The target was a histidine phosphotransfer (HPt) domain-containing protein from the yeast family Saccharomycetaceae, possibly represented here by a single domain. Its site was almost entirely helical and combined a hydrophobic surface with several acidic residues.

Target sequence: MISNIPTEVIDWSILNEIISMDEDDPEFSKMLIRQYIEQVTTTFNDIGNELDTTKDLNKLNSLGHFLKGSSATLGLQRIAWVCERIQNLGKKRSAGLDEGTVKDDQYYLDLIREALKEAKVEFILAKKELHDYYKTDF

Starting nanobody (VHH) sequence: EVQLVESGGGVVQPGGSLRLSCAASGFTLSEYLMAWYRQAAGIERELIASILGEFLLLYVDSVKGRFTISRDNSENTMYLQMNSLRAEDTGLYYCARLRSLPVKKTYWGQGTLVTVSS

Computed backbone of the complex, before any changes:
């Protein structure tokens, strides 16, 4: 398993397969990307609100799982990589930690908040590459 | 052999609900981009919703918020829950397995008729 973030923002071999649907339905890939962006934006807000209010790590795990899965399916591999970390932290799993030391919830919540910041940065970078490809704002 | 069989169409009043099913055989539904299309009289068949992987859903604006696409992998079946139906939703509804590499062919069901009487 590779522990380093992927170098490229988008795995175009994955996304190009989706773009090929535009031959049959000309606006297909753009519609899918716009709806993905809407869903991710909503989910980022849901994670932030959860961190500020209920602090339910199981809920944060589920939200991370959604972000990782939907991003990976579009080839947005850097976002997916960060969101896998959110998913794992919600289950109290962190890379390179700790041999049976049990941390309290706040430790994981703080790490999730930092990962959310990283995911938002990667989201901006992905939107920029998509903008450059499609010549349109998302 | 790839087969797609739609069911669940019928006649319903405006504001009503229907649930369409698409039973798939000859392939694993979750491995492909699947979609619902509809065709109203005198109009080209149009995409209305699609599903890819576990979470990636697409809806066209005219059905967003009213229709929900889903699947049950254990039954190899895709669904379309249609709520708040309007007269404009009347038409033949087709299940499709959209093209993907290496096979560049879309597979269609026979369609199921939905009639929303005003």
């Amino acid at each position: 398993m590779i522990s380093n973030i992927p170098t490229e923002v988008i795995d175009w071999s994955i996304l190009n397969e989706i773009i090929s649907m535009d031959e049959d339905d000309p606006e297909f890939s753009k519609m899918l990307i716009r709806q993905y962006i809407e869903q991710v934006t909503t989910t980022f807000n849901d994670i932030g609100n959860e961190l500020d209010t209920t602090k339910d790590l199981n809920k944060l795990n589920s939200l991370g799982h959604f972000l990782k899965g939907s991003s990976a399916t579009l080839g947005l591999q850097r976002i997916a990589w960060v969101c896998e970390r959110i998913q794992n932290l919600g289950k109290k799993r962190s890379a390179g930690l700790d041999e049976g030391t049990v941390k309290d919830d706040q430790y994981y919540l703080d790490l999730i908040r930092e990962a959310l910041k990283e995911a938002k940065v990667e989201f901006i970078l992905a939107k920029k590459e998509l903008h450059d490809y499609y010549k349109t704002d998302f | 052999e790839v087969q797609l069989v739609e069911s669940g169409g019928g006649v319903v009043q405006p504001g009503g609900s229907l649930r369409l099913s698409c039973a798939a055989s000859g392939f694993t539904l979750s491995e492909y981009l699947m979609a619902w299309y509809r065709q109203a009289a005198g109009i080209e068949r149009e995409l209305i919703a699609s599903i890819l992987g576990e979470f990636l859903l697409l809806y066209v604006d005219s059905v967003k918020g009213r229709f929900t696409i889903s699947r049950d992998n254990s039954e190899n079946t895709m669904y379309l829950q249609m709520n708040s139906l309007r007269a404009e939703d009347t038409g033949l509804y087709y299940c499709a397995r959209l093209r993907s590499l290496p096979v560049k062919k879309t597979y269609w069901g026979q369609g199921t008729l939905v009639t929303v009487s005003s």

Residues are numbered sequentially along each chain, without an antibody numbering scheme. All structures and binding effects described here were predicted by computation, not measured.

In the starting model, CDR2 of the binder lay across target residues including F28, M31, L32, Y36, F66 and L74, while CDR3 met E17, M21, E23 and D24. CDR1 and the framework also reached the target. Each variant carried one edit and was compared with the working design, meaning the best design up to that point.

Variant 1 changed L to T at position 58, in CDR2, and was far inferior to the starting design by the score. The leucine had rested against target F28, M31 and L32. Threonine kept M31 and L32 and added Q35, but it no longer reached F28, and the salt bridge from binder K64 to target E38 disappeared. A short, polar side chain probably covered this hydrophobic patch poorly. L58 was retained.

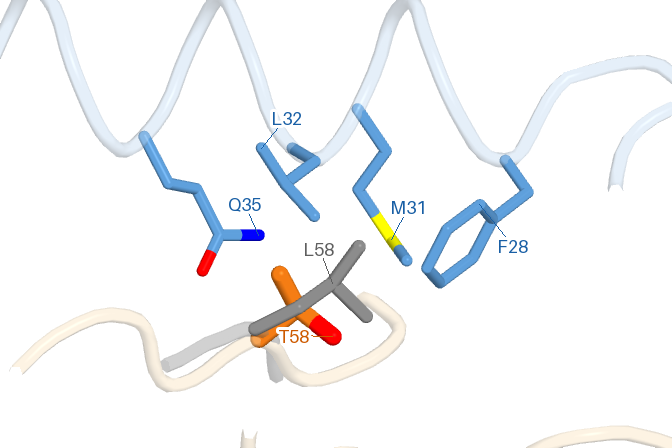
The edit of L to T at position 58, with the old side chain in gray, the new one in orange, and target F28, M31, L32 and Q35 in blue. These views use one predicted model apiece and draw its polar contacts as dashes; the text follows the consensus of the predictions, so the two can differ.

In variant 2, S to T at position 100 in CDR3 was predicted to be neutral. The serine had only grazed target E17, and threonine made no consistent contact. Neighbouring binder L101 lost its backbone hydrogen bond to E17 at no evident cost, suggesting that this bond contributed little. The edit was not kept.

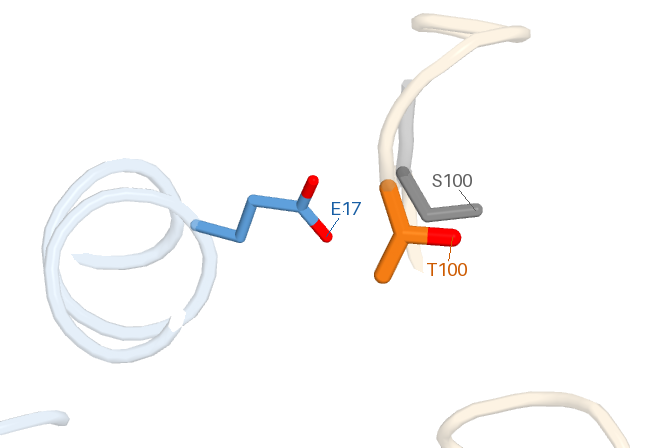
The edit of S to T at position 100, beside target E17.

Variant 3, L to R at position 57 in CDR2, came out ahead in the prediction. The leucine had made glancing contact with target L32, Q35 and Q39, and arginine merely brushed Q35, so the contacts did not explain the gain. A charged side chain may simply have suited a position that the target left mostly uncovered. R57 was carried forward in the working design.

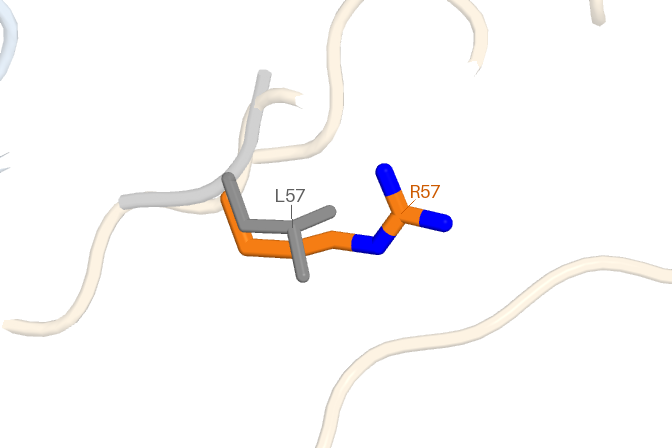
The edit of L to R at position 57, with no target residue near enough to be drawn.

For variant 4, F to E at position 55 in CDR2, the predicted effect was negative. The phenylalanine had lain against target H65, F66 and G69. Glutamate preserved those contacts and added a hydrogen bond to H65, while binder L52 gained contact with target F28. These additions apparently did not repay the cost of drawing a carboxylate out of water and onto a largely nonpolar surface. F55 stayed.

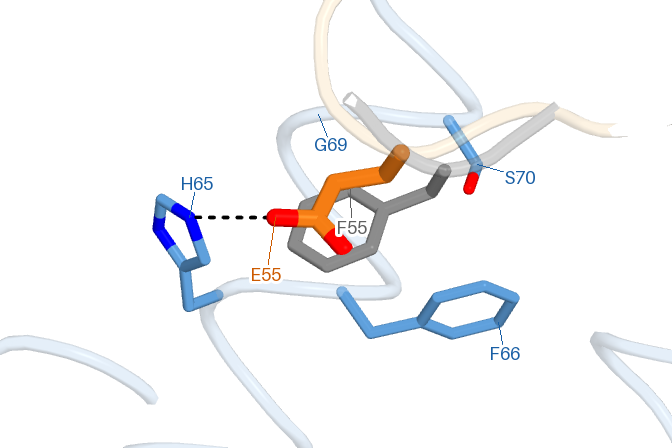
The edit of F to E at position 55, with target H65, F66, G69 and S70.

Variant 5 changed F to V at position 55 and was level with the working design by the score. Valine gave up target H65, kept F66 and G69, and picked up S70. Elsewhere, binder L52 met target F28 and binder L58 met target Q35. Taken with the glutamate result, this suggested that nonpolar character mattered more here than an aromatic ring. The edit was not adopted.

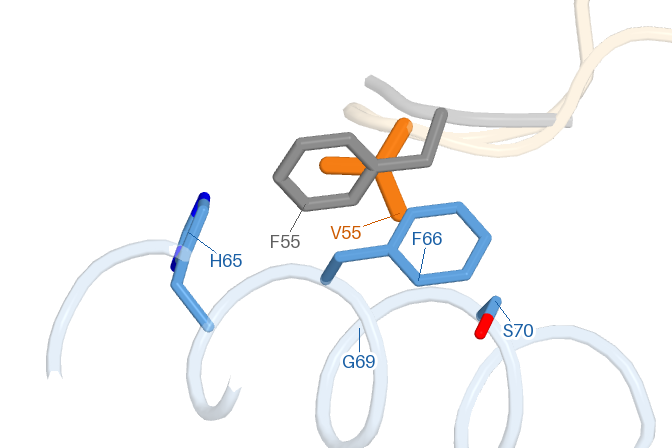
The edit of F to V at position 55, with target H65, F66, G69 and S70.

The edit in variant 6, E to Q at position 54 in CDR2, was predicted to be tolerated, without benefit. Both side chains only skimmed target H65. Removing the negative charge while preserving the shape made no appreciable difference, as might be expected at the margin of an interface. E54 remained.

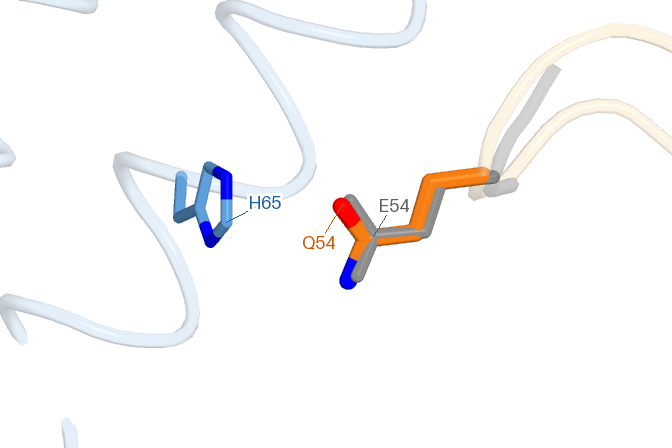
The edit of E to Q at position 54, near target H65.

Variant 7 changed L to W at position 58 and was predicted to be severely damaging. Leucine had fitted against target F28, M31 and L32, whereas the tryptophan variant could not be placed reliably on the target, leaving its contacts unknown. The indole ring may have been too bulky for the available space. The working design kept its leucine.

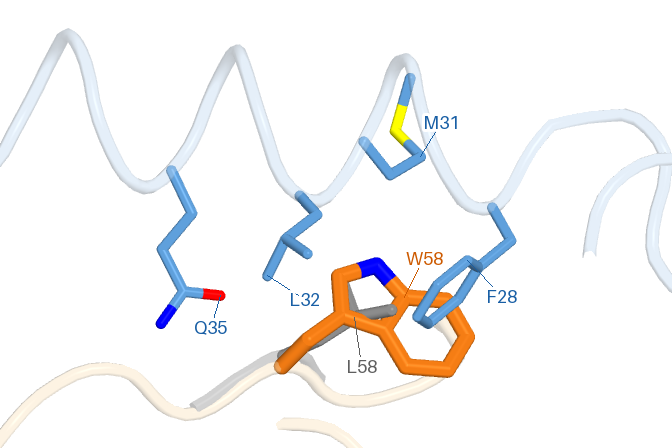
The edit of L to W at position 58, with target F28, M31, L32 and Q35.

In variant 8, S to G at position 100 left the prediction essentially unchanged. Neither residue held a lasting contact with the target in this comparison, although binder R99 lost its contact with target M21. The serine side chain thus seemed dispensable, but removing it offered no advantage, and S100 stayed.

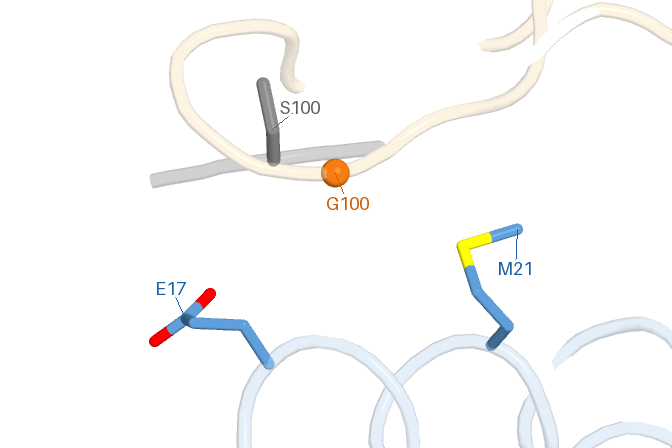
The edit of S to G at position 100, with target E17 and M21.

Variant 9, L to F at position 58, came out behind in the prediction. Phenylalanine maintained the contacts with target F28, M31 and L32 and extended to Q35, but binder framework residue V60 lost its contact with M31. The larger ring may have disturbed the surrounding fit. With threonine, tryptophan and phenylalanine all inferior by the score, the position appeared to need both hydrophobicity and a size close to that of leucine, which was retained.

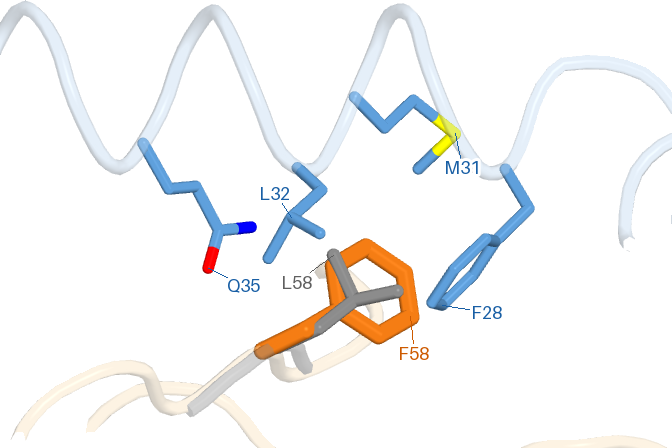
The edit of L to F at position 58, with target F28, M31, L32 and Q35.

The predicted effect of variant 10, L to P at position 101 in CDR3, was neutral. Proline leaned on target E17 as leucine had done. Although proline restricts the backbone and has no amide hydrogen to donate, the loop seemed to accommodate it. The edit was not carried forward.

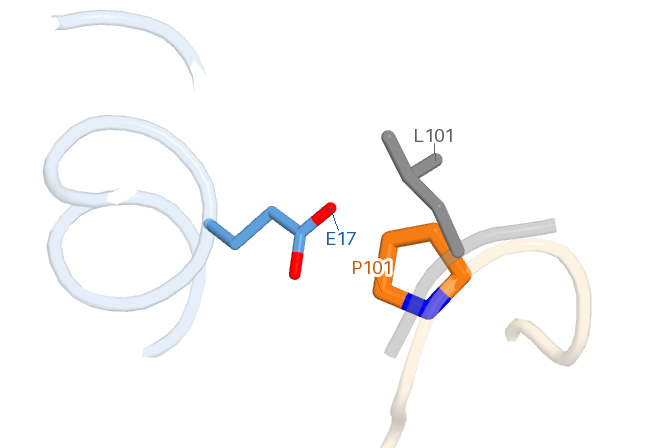
The edit of L to P at position 101, beside target E17.

Variant 11 changed E to V at position 54 and was neither superior nor inferior by the score. The faint contact between glutamate and target H65 lapsed, and valine formed no stable replacement. Acidic, amide and nonpolar side chains had now performed alike here, suggesting that the interface depended little on this position. E54 was left in place.

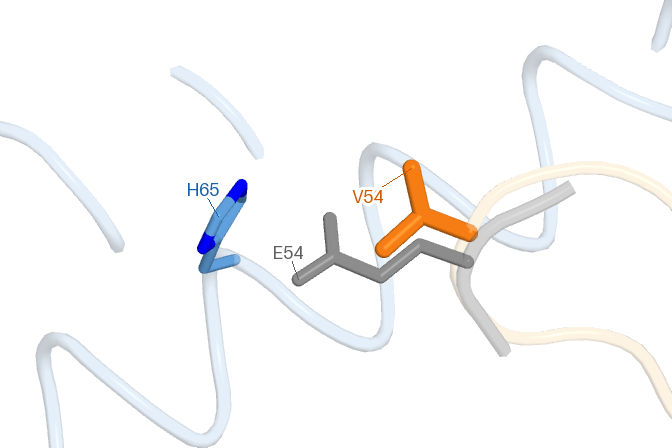
The edit of E to V at position 54, near target H65.

In variant 12, L to D at position 56 in CDR2 was predicted to be deleterious. The leucine had nestled among target Y36, S70, T73 and L74. Aspartate stayed against S70 and T73 and formed a hydrogen bond to S70, which binder F55 now also touched, but it lost Y36 and L74. The new bond probably could not offset the loss of hydrophobic packing and the partial burial of a charge. L56 was kept.

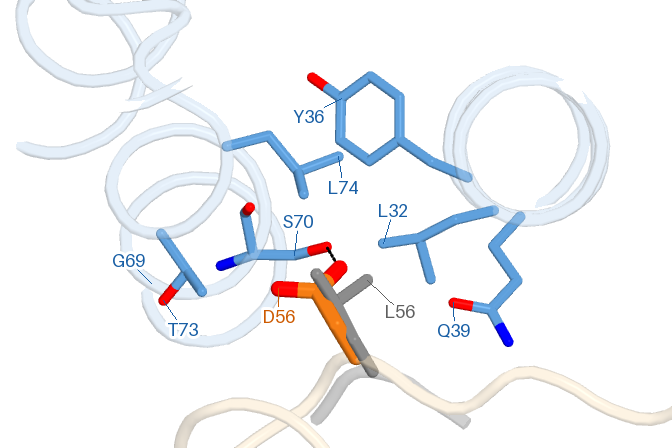
The edit of L to D at position 56, among target residues including L32, Y36, S70, T73 and L74.

Variant 13 changed L to T at position 33, in CDR1, and was predicted to be advantageous. In the working design, the leucine had contacted target F28. Threonine lay against target M21 instead, and binder L52 gained contact with F28. The edit may have let these neighbouring side chains settle together more comfortably, although the L52 contact had also appeared without benefit in the variants at position 55. T33 joined R57 in the working design.

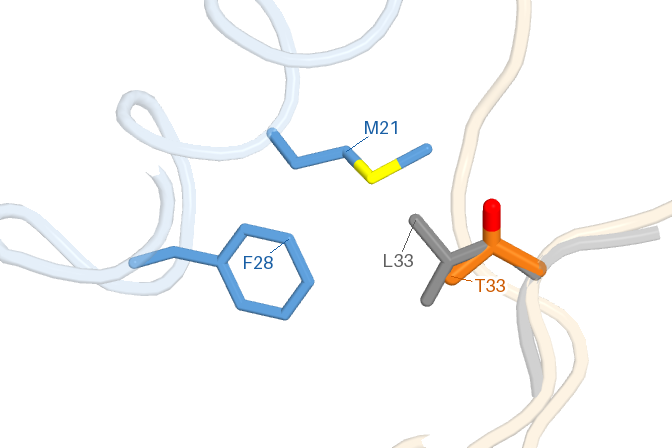
The edit of L to T at position 33, with target M21 and F28.

Variant 14, T to M at position 33, came out even with this new working design in the prediction. Methionine also sat against target M21, while a hydrogen bond from binder T106 in CDR3 to target D24 was lost. Because a longer, nonpolar residue did as well as threonine, the advantage over leucine was unlikely to rest on small size or a hydroxyl group alone. The particular branched shape of leucine may have fitted less well. T33 was retained.

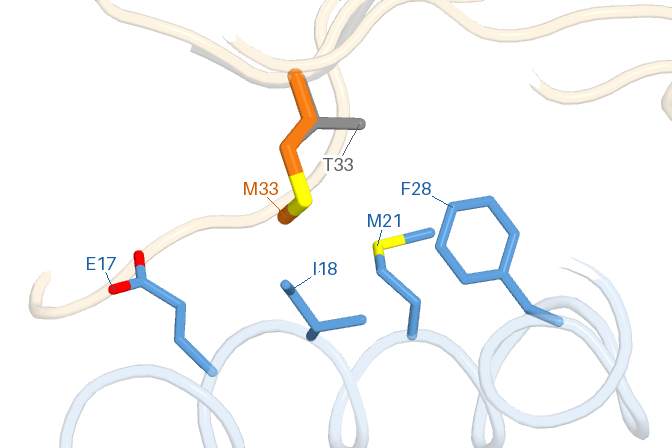
The edit of T to M at position 33, with target E17, I18, M21 and F28.

In variant 15, L to N at position 101 was predicted to be neutral. Asparagine preserved both the packing against target E17 and the backbone hydrogen bond to it, and added a hydrogen bond through its side chain. Such bonds often yield little when they merely replace bonds to water, which may have been the case here. L101 stayed.

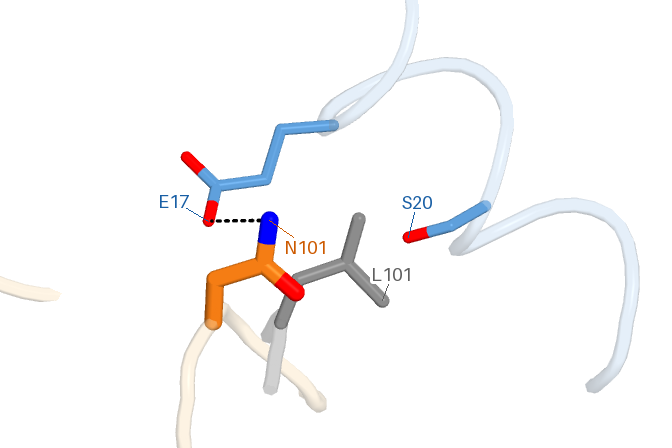
The edit of L to N at position 101, with target E17 and S20.

Variant 16 changed R to K at position 99, in CDR3, with no appreciable predicted effect. Lysine reproduced the salt bridges that arginine had made with target E23 and D24. It did not keep the contact with target M21, and binder T106 lost its hydrogen bond to D24. The shared positive charge was plausibly the relevant feature, though no uncharged residue was tested here. The working design kept R99.

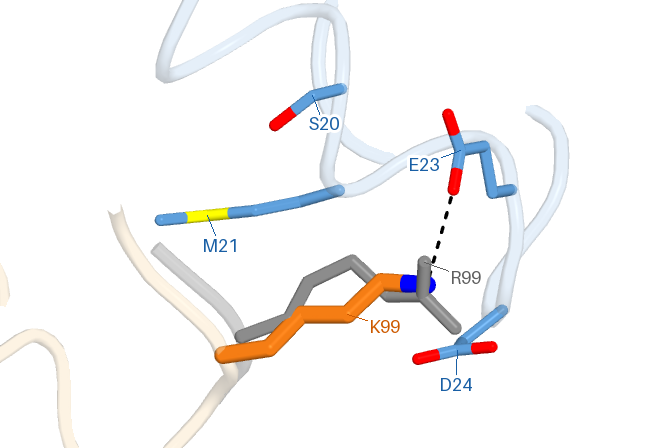
The edit of R to K at position 99, with target S20, M21, E23 and D24.

Variant 17 repeated S to T at position 100, now alongside T33 and R57, and was again predicted to be tolerated without gain. This time threonine formed a hydrogen bond to target E17, which serine had only brushed. As with asparagine at position 101, an added bond to this glutamate seemed to count for little. The edit was set aside.

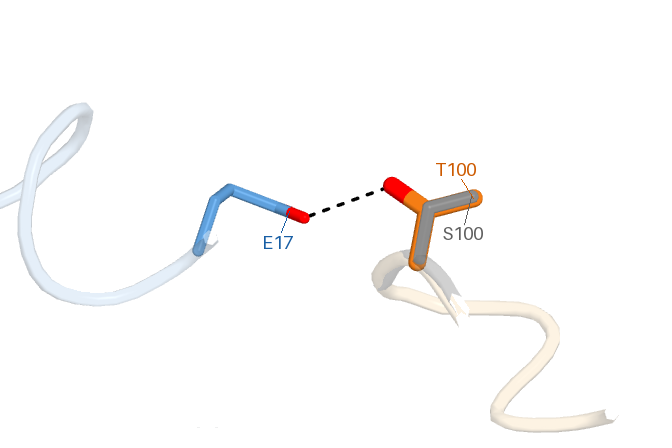
The edit of S to T at position 100, shown with target E17.

For variant 18, E to L at position 31 in CDR1, the prediction showed no clear change. Neither glutamate nor leucine engaged the target consistently, which probably explained why so different a side chain made so little difference. Binder E31 was retained.

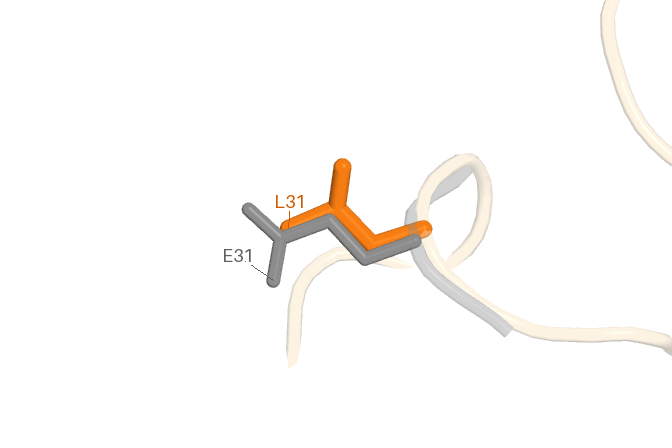
The edit of E to L at position 31, with no target residue close enough to appear.

The best design overall was variant 13, which combined L to R at position 57 with L to T at position 33. It was far superior to the starting design by the score, and its interface was predicted with confidence.

Final nanobody sequence: EVQLVESGGGVVQPGGSLRLSCAASGFTLSEYTMAWYRQAAGIERELIASILGEFLRLYVDSVKGRFTISRDNSENTMYLQMNSLRAEDTGLYYCARLRSLPVKKTYWGQGTLVTVSS

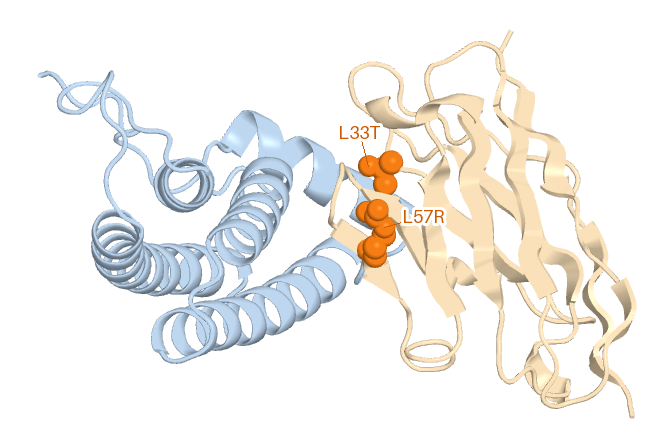
The whole final complex, with the target in pale blue, the binder in pale orange, and the side chains that differ from the start as orange spheres.

For this target, the predictions favored a closely fitted hydrophobic face on CDR2. Binder position 58, against target F28, M31 and L32, was the most sensitive of those tested and preferred leucine. Position 56 favored leucine over aspartate against target L32, Y36, S70, T73 and L74, while position 55 accepted either phenylalanine or valine over target F66 and G69. Next to this core, threonine or methionine was preferred to leucine at position 33, facing target M21, and arginine was preferred to leucine at position 57 despite making little contact.

Polar contacts surrounded the hydrophobic face. Either arginine or lysine at binder position 99 paired with target E23 and D24. In the final model, binder Y37, K64 and T106 engaged target D25, E38 and D24, respectively, and the backbone of binder Y59 formed a hydrogen bond to target Q35. Binder L47, S50, L52 and L98 added packing around target F28. Apart from position 99, these residues were never varied, so their individual importance remained untested. Binder positions 31, 54, 100 and 101 tolerated every edit tried and gained from none.

The predictions argued against acidic residues at binder positions 55 and 56, even when they formed new hydrogen bonds, and against either a small polar residue or a bulky aromatic one at position 58. Extra hydrogen bonds to target E17 brought no predicted benefit. What the predictions favored was nonpolar side chains of suitable size over the hydrophobic surface of the helices, with charged groups kept to its edges.